# Reading the interface between a minibinder and a HEPN domain

The surface this binder covers is mostly helical, with a patch of serines and alanine, exposed hydrophobic side chains, and loops bearing arginine and lysine. It belongs to a Swt1-like HEPN domain-containing protein from Bacillaceae, and a 63-residue minibinder meets it with three helices.

The target sequence: MIVTEKNADLELMKNAYGLLYEIENSLRSYIHRKMEDYYGIHWYEVAPRKEYNRPPSRTFDSLNFSDYSSYFAIYPKAFKKIPRKFLTLLHQLYPIRNKIAHNHLLTHKEFGLLEENVAFLVNFMQSNL

The starting binder: MTEDVREAVELLAEAYRKIQSGEAEEYEILDLMDELSERLPSEEAFQEAQMRGFQRMLELYAQ

A model of the two together, with the target as the first chain:
């Protein structure tokens, strides 16, 4: 039945948005803590920049998924013990995140990948904060 | 993927690799990111370059 299929699709996408919300908030919290631990309470303004008196144009809380993900590549000193598996699973989420942001229906395979990777990443960050 | 994005991906991947190996300082990639953000045609193109550059760096720098 077409209405039943649309309801199943809506439920799948509601869950996908929820998982994306969870991973983005978890990244934000984890990065905040690790950067603060290494660079101090003013880390967002003092982490190495060519011009220290040039403030970031956006607040840390307003950054997007790709910005948060890039922290692991930019600031290895704050994240020295991140396993390659973590980084690989994080990267695999980007095309799925783009489909969600463009309101495209995920396949069941894509949703499964999202669910599995978010579970691993969130658990890792919670266990190693 | 446009040629502009492809070029940005390679530049970012190399910059990430240099930071990871200690050959460059973090401000150098932040300056590069500012330049690419202005040069690329959209915020989405820039975000794609960031993530593809990240993946490219992982391929080049094992561990």
């Amino acid at each position: 039945m077409i209405v039943t299929e649309k309801n199943a699709d809506l439920e799948l996408m509601k869950n996908a948005y929820g998982l994306l919300y969870e991973i983005e908030n978890s990244l934000r919290s984890y990065i905040h803590r690790k950067m603060e631990d290494y660079y101090g309470i003013h880390w967002y303004e003092v982490a190495p920049r060519k011009e220290y008196n040039r403030p970031p144009s956006r607040t840390f809380d307003s950054l997007n998924f790709s910005d948060y993900s890039s922290y692991f590549a930019i600031y290895p000193k704050a994240f020295k013990k991140i396993p390659r598996k973590f980084l690989t699973l994080l990267h695999q989420l980007y095309p799925i995140r783009n489909k969600i942001a463009h309101n495209h229906l995920l396949t069941h395979k894509e949703f499964g990948l999202l669910e599995e990777n978010v579970a691993f990443l969130v658990n890792f960050m919670q266990s190693n904060l | 993927m446009t040629e502009d994005v492809r070029e940005a991906v390679e530049l970012l991947a190399e910059a990430y690799r240099k930071i990871q190996s200690g050959e460059a300082e973090e401000y150098e990639i932040l300056d590069l990111m500012d330049e690419l953000s202005e040069r690329l045609p959209s915020e989405e193109a820039f975000q794609e370059a960031q993530m593809r550059g990240f993946q490219r760096m992982l391929e080049l720098y094992a561990q």

Each variant makes one swap in the incumbent, the best binder so far, and is compared with it. All structures are computed rather than measured, as is every verdict on whether binding rises, falls or holds steady.

## Polar contacts on helices 1 and 3

The Gln20→Phe variant shows poorer predicted binding. In helix 1 of the starting binder, Gln20 hydrogen-bonds to the backbone of target Phe72 and Ala73 and rests against target Pro76. A phenyl ring cannot make those bonds, which may explain the decline, although the variant has no reliable pose to inspect.

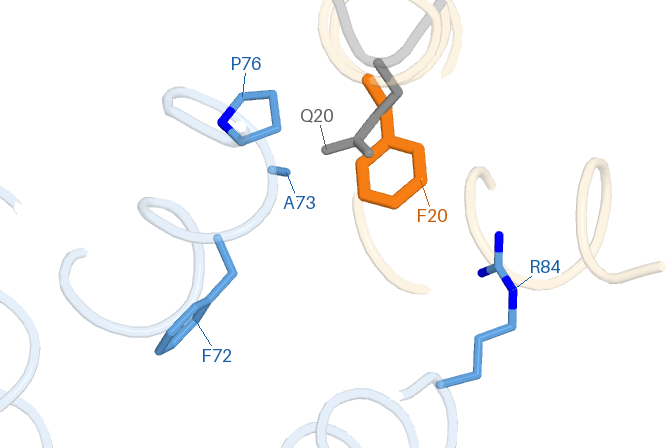
Gln20→Phe, with the old side chain in gray, the new one in orange, and target Phe72, Ala73, Pro76 and Arg84 in blue. The close-ups each come from a single predicted structure, whose polar contacts are dashed; the text counts only contacts that most of the models share.

With Glu43→Trp in helix 3, modelled binding is down against the incumbent. The glutamate forms a salt bridge with target Arg58, whereas tryptophan is bulky and uncharged. Losing the charge pair is a plausible cause, but where this variant sits is uncertain.

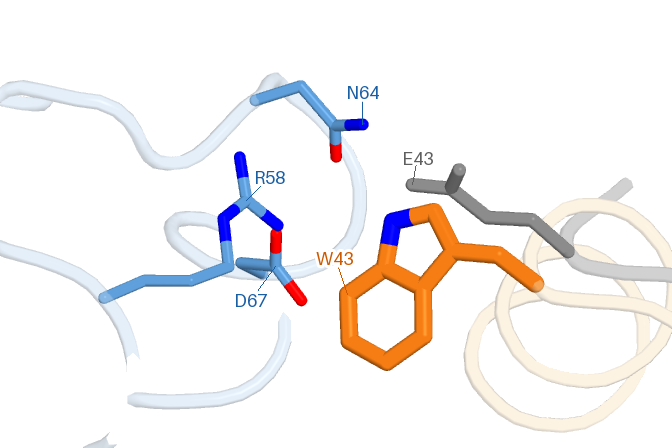
Glu43→Trp beside target Arg58, Asn64 and Asp67.

The predicted effect of Gln50→Leu on binding is a reduction. Binder Gln50, in helix 3, lies against target Ser66 and hydrogen-bonds to both it and Asp67. Leucine is similar in size but offers these polar groups no partner. No trustworthy pose emerges, and the starting design remains the incumbent.

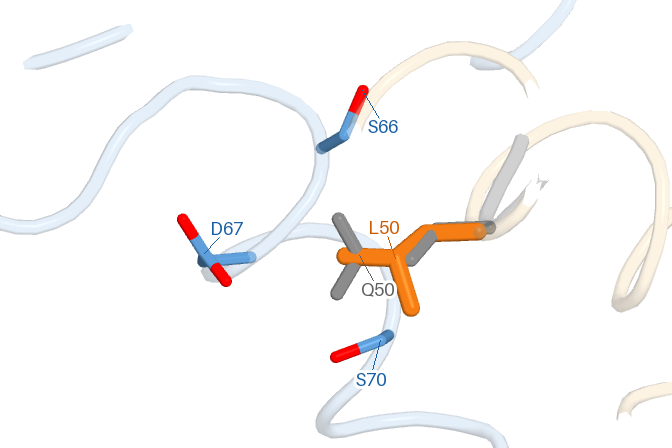
Gln50→Leu with target Ser66, Asp67 and Ser70.

## Along the face of helix 3

Phe54→Leu comes out as highly favorable for computed binding. The phenylalanine touches target Ser69, Ala73 and Leu87, while leucine settles against Ser69 and Ser70. Binder Met51 now reaches target Phe65 and binder Leu58 meets target Arg84, though binder Tyr27 leaves target Arg49 and binder Gln55 loses its hydrogen bond to target His91. The smaller side chain may let the helix seat more snugly. Leu54 is carried forward.

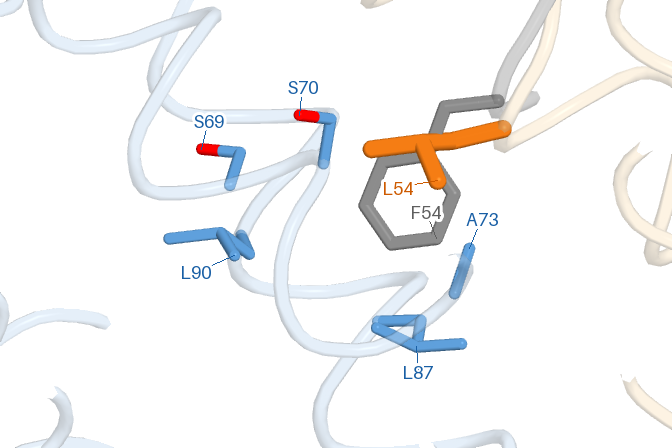
Phe54→Leu among target Ser69, Ser70, Ala73 and Leu87.

If the binder takes Gln50→Val, its complex is expected to form far less readily. Valine still touches target Ser66, but the hydrogen bonds to Ser66 and Asp67 are gone. Binder Glu43 also comes near the like-charged target Asp67, and binder Leu54 leaves target Ser69. Hydrogen bonds gained elsewhere, to target His91 and Arg84, apparently cannot compensate.

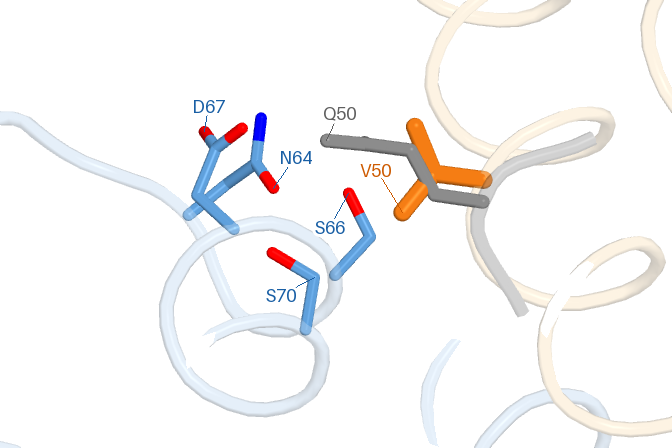
Gln50→Val near target Asn64, Ser66, Asp67 and Ser70.

Met51→Gln severely undermines the modelled interaction. The methionine nestles among target Phe65, Ser66, Ser69, His91 and Tyr94, a partly aromatic site that suits a flexible, nonpolar chain. Glutamine has similar reach, but its amide is costly to remove from water. That is a likely reason, though the variant cannot be placed with confidence.

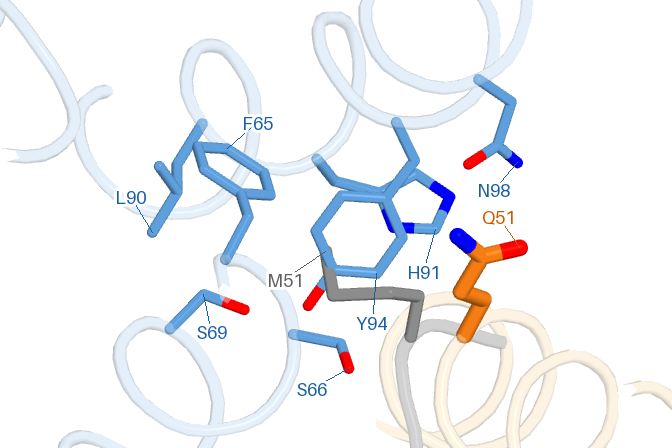
Met51→Gln amid target Phe65, Ser66, Ser69, His91 and Tyr94.

The Glu44→Ile variant shows much poorer predicted binding. Early in helix 3, binder Glu44 only grazes target Tyr94 and His102, and the isoleucine version yields no dependable pose. Such light contacts do not explain so large a loss.

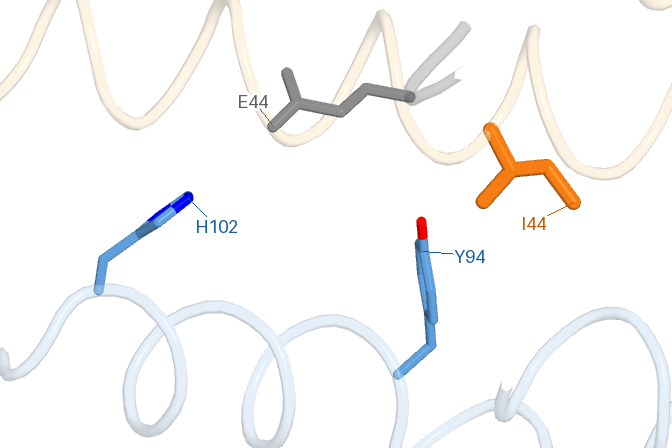
Glu44→Ile, laid onto the earlier design's pose, with target Tyr94 and His102.

## Where helices 1 and 2 meet the target

Putting Leu30→Pro on the binder sends computed binding down. Leucine rests on target Pro48, whereas proline merely brushes Pro48 and Arg49. Despite some new contacts elsewhere, binder Met33 loses target Ile74 and binder Leu54 loses target Ser69. Proline lacks the backbone NH needed inside a helix, so it may distort helix 2 as well as thinning the packing.

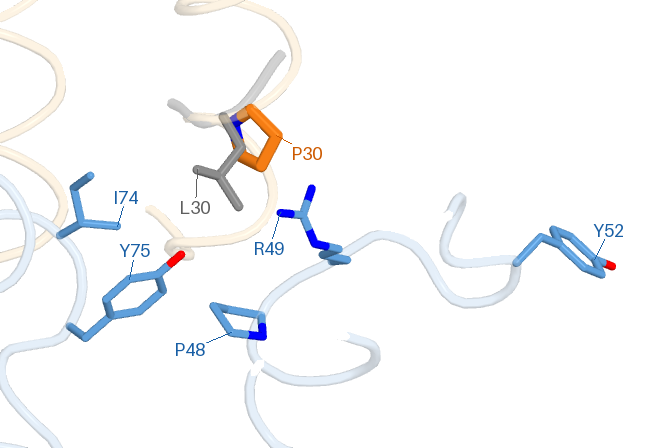
Leu30→Pro near target Pro48, Arg49, Ile74 and Tyr75.

Judged against the incumbent, Tyr16→Met brings a reduction in predicted binding. Either side chain at this helix 1 position touches target Ala73, but the variant loses the contact between binder Leu54 and target Ser69. Perhaps the rigid ring supports the interface better than a flexible chain does.

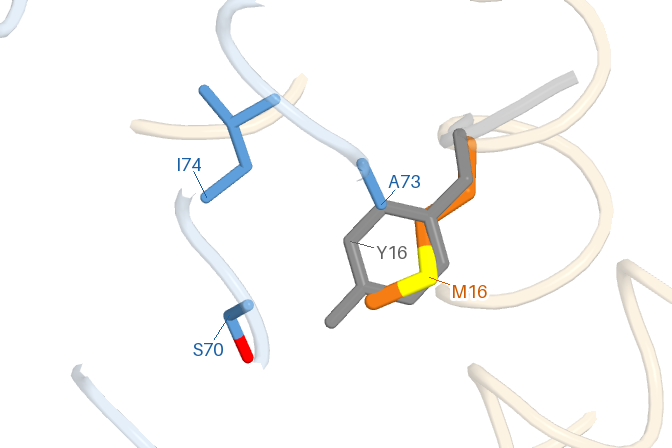
Tyr16→Met with target Ser70, Ala73 and Ile74.

Glu26→Pro registers as favorable for modelled binding. Proline lies against target Ile74 and Tyr75, just as glutamate does, and binder Tyr16 gains a contact with that isoleucine. Position 26 begins helix 2, where proline needs no helical NH bond and can steady the backbone. Its uncharged ring probably also suits these hydrophobic neighbors. Pro26 joins Leu54 in the incumbent.

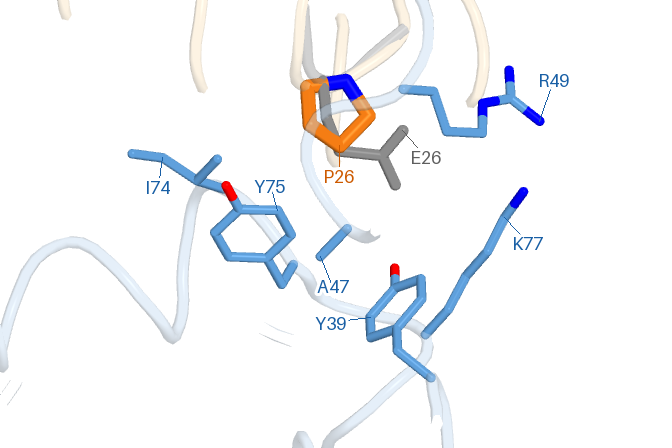
Glu26→Pro beside target Ala47, Arg49, Ile74 and Tyr75.

## Around the target's Ala73, Leu87 and His91

With Leu58→Thr, the complex is expected to form about as readily. Late in helix 3, the leucine touches target Arg84 and Leu87, and its backbone hydrogen-bonds to the arginine. Threonine keeps only the Leu87 contact, suggesting that the link to Arg84 adds little. The incumbent retains leucine.

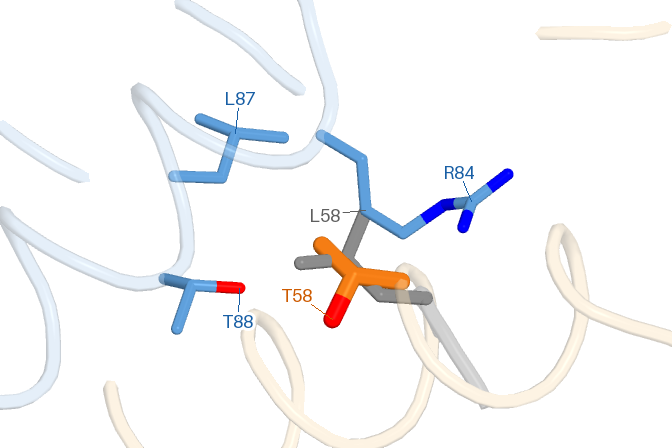
Leu58→Thr with target Arg84, Leu87 and Thr88.

Gln20→Leu weakens the predicted interaction. Leucine touches target Ala73 and Pro76 but cannot reproduce glutamine's hydrogen bonds to the target backbone. Binder Glu25 also loses its salt bridge to target Arg49, and binder Met57 parts from target Ala73. Together with the phenylalanine result, this suggests that nonpolar contact cannot replace the amide here.

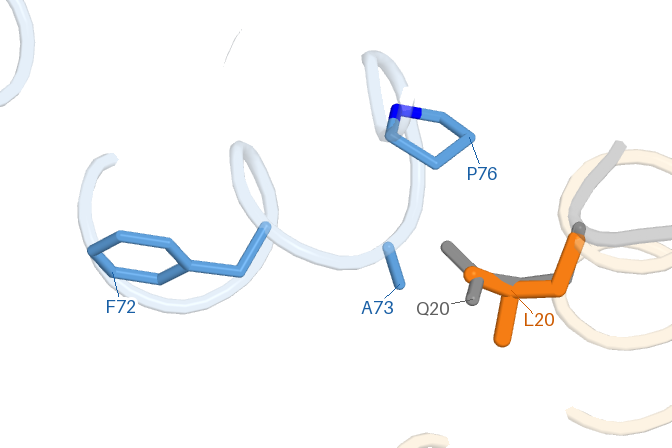
Gln20→Leu against target Phe72, Ala73 and Pro76.

The Leu54→Phe variant, which restores the starting residue, shows poorer computed binding. The ring keeps leucine's contact with target Ser69 and adds target Leu87, but binder Met51 no longer reaches target Phe65. This mirrors the earlier swap and supports the idea that bulk at position 54 keeps the methionine from seating fully.

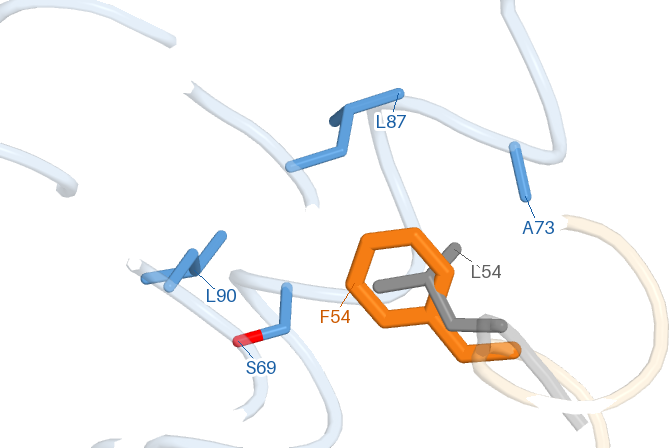
Leu54→Phe among target Ser69, Ala73, Leu87 and Leu90.

With Met51→Tyr, modelled binding falls below the incumbent's. Tyrosine keeps target His91 and Tyr94 and adds Pro95, but gives up Phe65, Ser66 and Ser69. Among other shifts, the salt bridge to target Arg49 passes from binder Glu25 to binder Asp31. A stiff ring seems unable to follow methionine's path into this site.

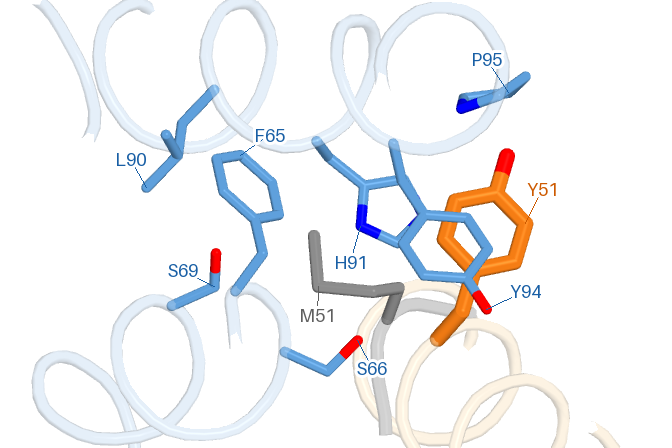
Met51→Tyr with target Phe65, Ser66, Ser69, His91, Tyr94 and Pro95.

## The target's charged side chains

The effect of Glu25→Trp on predicted binding is a large reduction. In the loop before helix 2, the glutamate lies along target Arg49 and forms a salt bridge with it. Tryptophan preserves the touch without the charge pairing, and a new backbone hydrogen bond from binder Tyr61 to target Arg84 does not rescue it. The negative charge probably matters here.

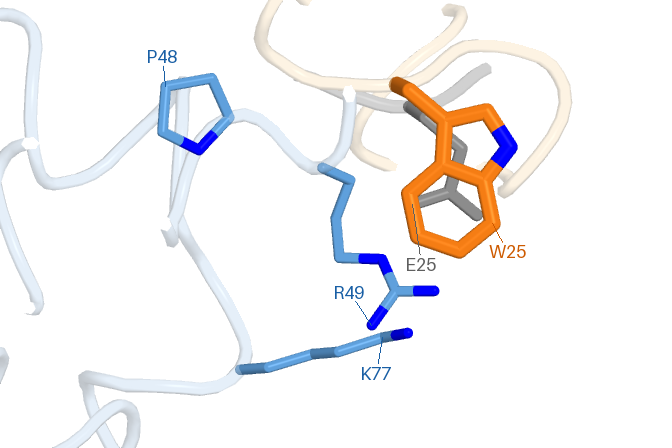
Glu25→Trp near target Pro48, Arg49 and Lys77.

Asp34→Val rates as strongly unfavorable for computed binding. The aspartate, in helix 2, makes a salt bridge with target Arg54. The variant adopts a different pose, with valine against target Leu87 and His91, a patch that helix 3 otherwise covers. The charge pair may therefore help set the binder's orientation.

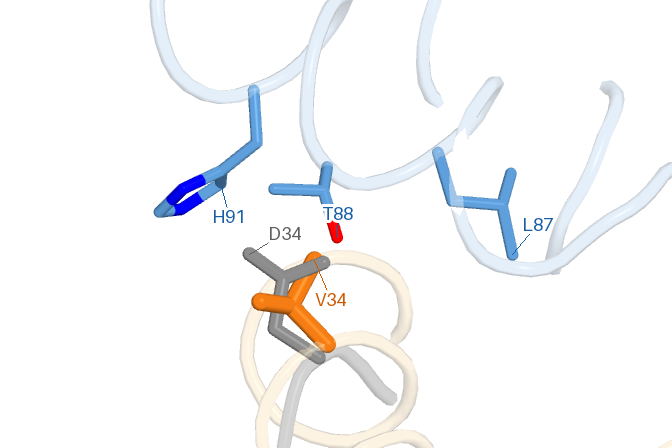
Asp34→Val, with the old binder laid onto the new pose, beside target Leu87, Thr88 and His91.

After Gln50→Tyr, the complex is predicted to form much less readily. The large ring presumably cannot match the geometry of glutamine's hydrogen bonds to target Ser66 and Asp67, though there is no convincing pose to check. Leucine, valine and tyrosine all fall short here, which points to a need for a well-placed polar group.

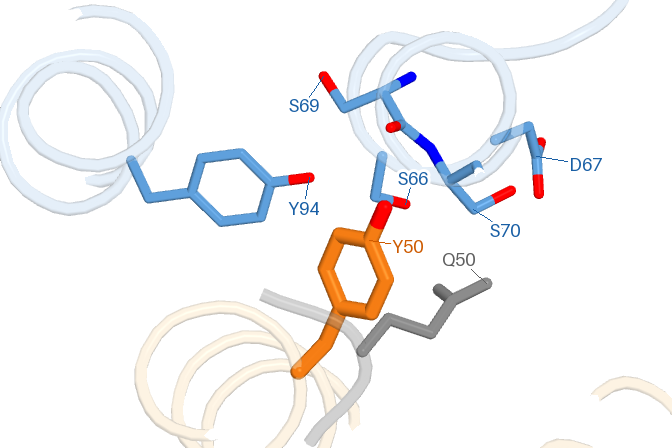
Gln50→Tyr with target Ser66, Asp67, Ser69, Ser70 and Tyr94.

## The ends of helices 1 and 3

Ile19→Val reinforces the modelled interaction. Near the end of helix 1, isoleucine touches target Ile74 and Pro76. Valine, one carbon smaller, keeps only Pro76, and binder Tyr16 also loses target Ile74. A smaller residue might relieve crowding, but the contacts alone do not account for the gain. Val19 enters the incumbent.

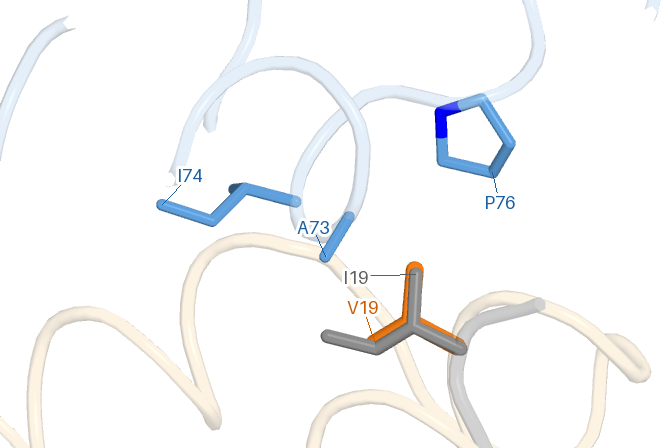
Ile19→Val beside target Ala73, Ile74 and Pro76.

The Leu58→Met variant shows essentially unchanged predicted binding. Like threonine, methionine holds on to target Leu87 while dropping the contacts with target Arg84, and binder Leu54 also slips off target Ser70. The position appears tolerant, and the incumbent keeps Leu58.

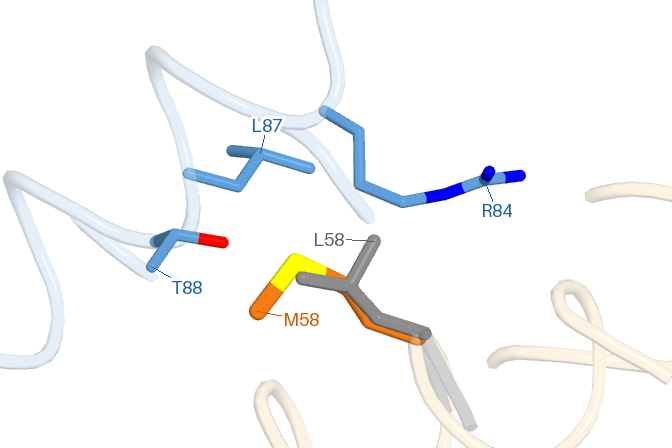
Leu58→Met near target Arg84, Leu87 and Thr88.

## The interface as a whole

The best design overall combines Ile19→Val, Glu26→Pro and Phe54→Leu. Its predicted binding is far better than the starting design's, and its interface is modelled with confidence.

The final sequence: MTEDVREAVELLAEAYRKVQSGEAEPYEILDLMDELSERLPSEEAFQEAQMRGLQRMLELYAQ

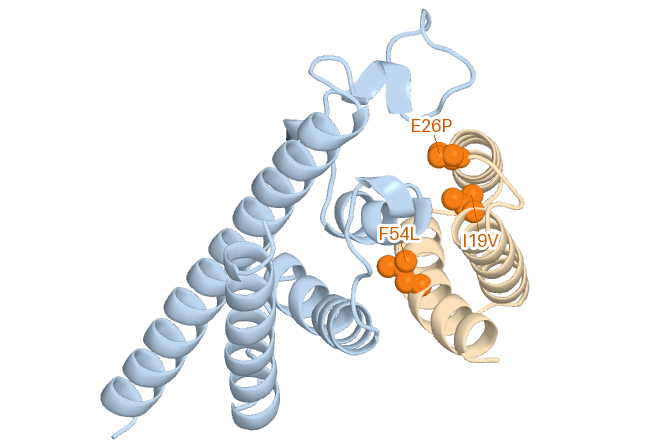
The whole final complex, with the target in pale blue, the binder in pale orange, and side chains that differ from the start as orange spheres.

Against this target, the predictions favor modestly sized nonpolar side chains at several packing positions. On the binder, that means Leu54 over target Ser69 and Ser70, a flexible Met51 reaching among target Phe65, His91 and Tyr94, and Val19 against target Pro76. Proline suits the start of helix 2 at position 26, while leucine is preferred at 30 and tyrosine at 16. Position 58 accepts leucine, threonine or methionine.

They also favor keeping the polar partners: glutamine at 20 for the target backbone at Phe72 and Ala73, glutamine at 50 for target Ser66 and Asp67, and glutamate at 25 for target Arg49. The binder's acidic residues at 34, 43 and 44 each outperform the one hydrophobic replacement tried, although none is a clear contact in the final model.

The swaps to avoid, by these predictions, are those that trade the amides and acids for hydrophobic or aromatic groups, put a ring at 51 or 54, make 51 polar, or place proline inside helix 2.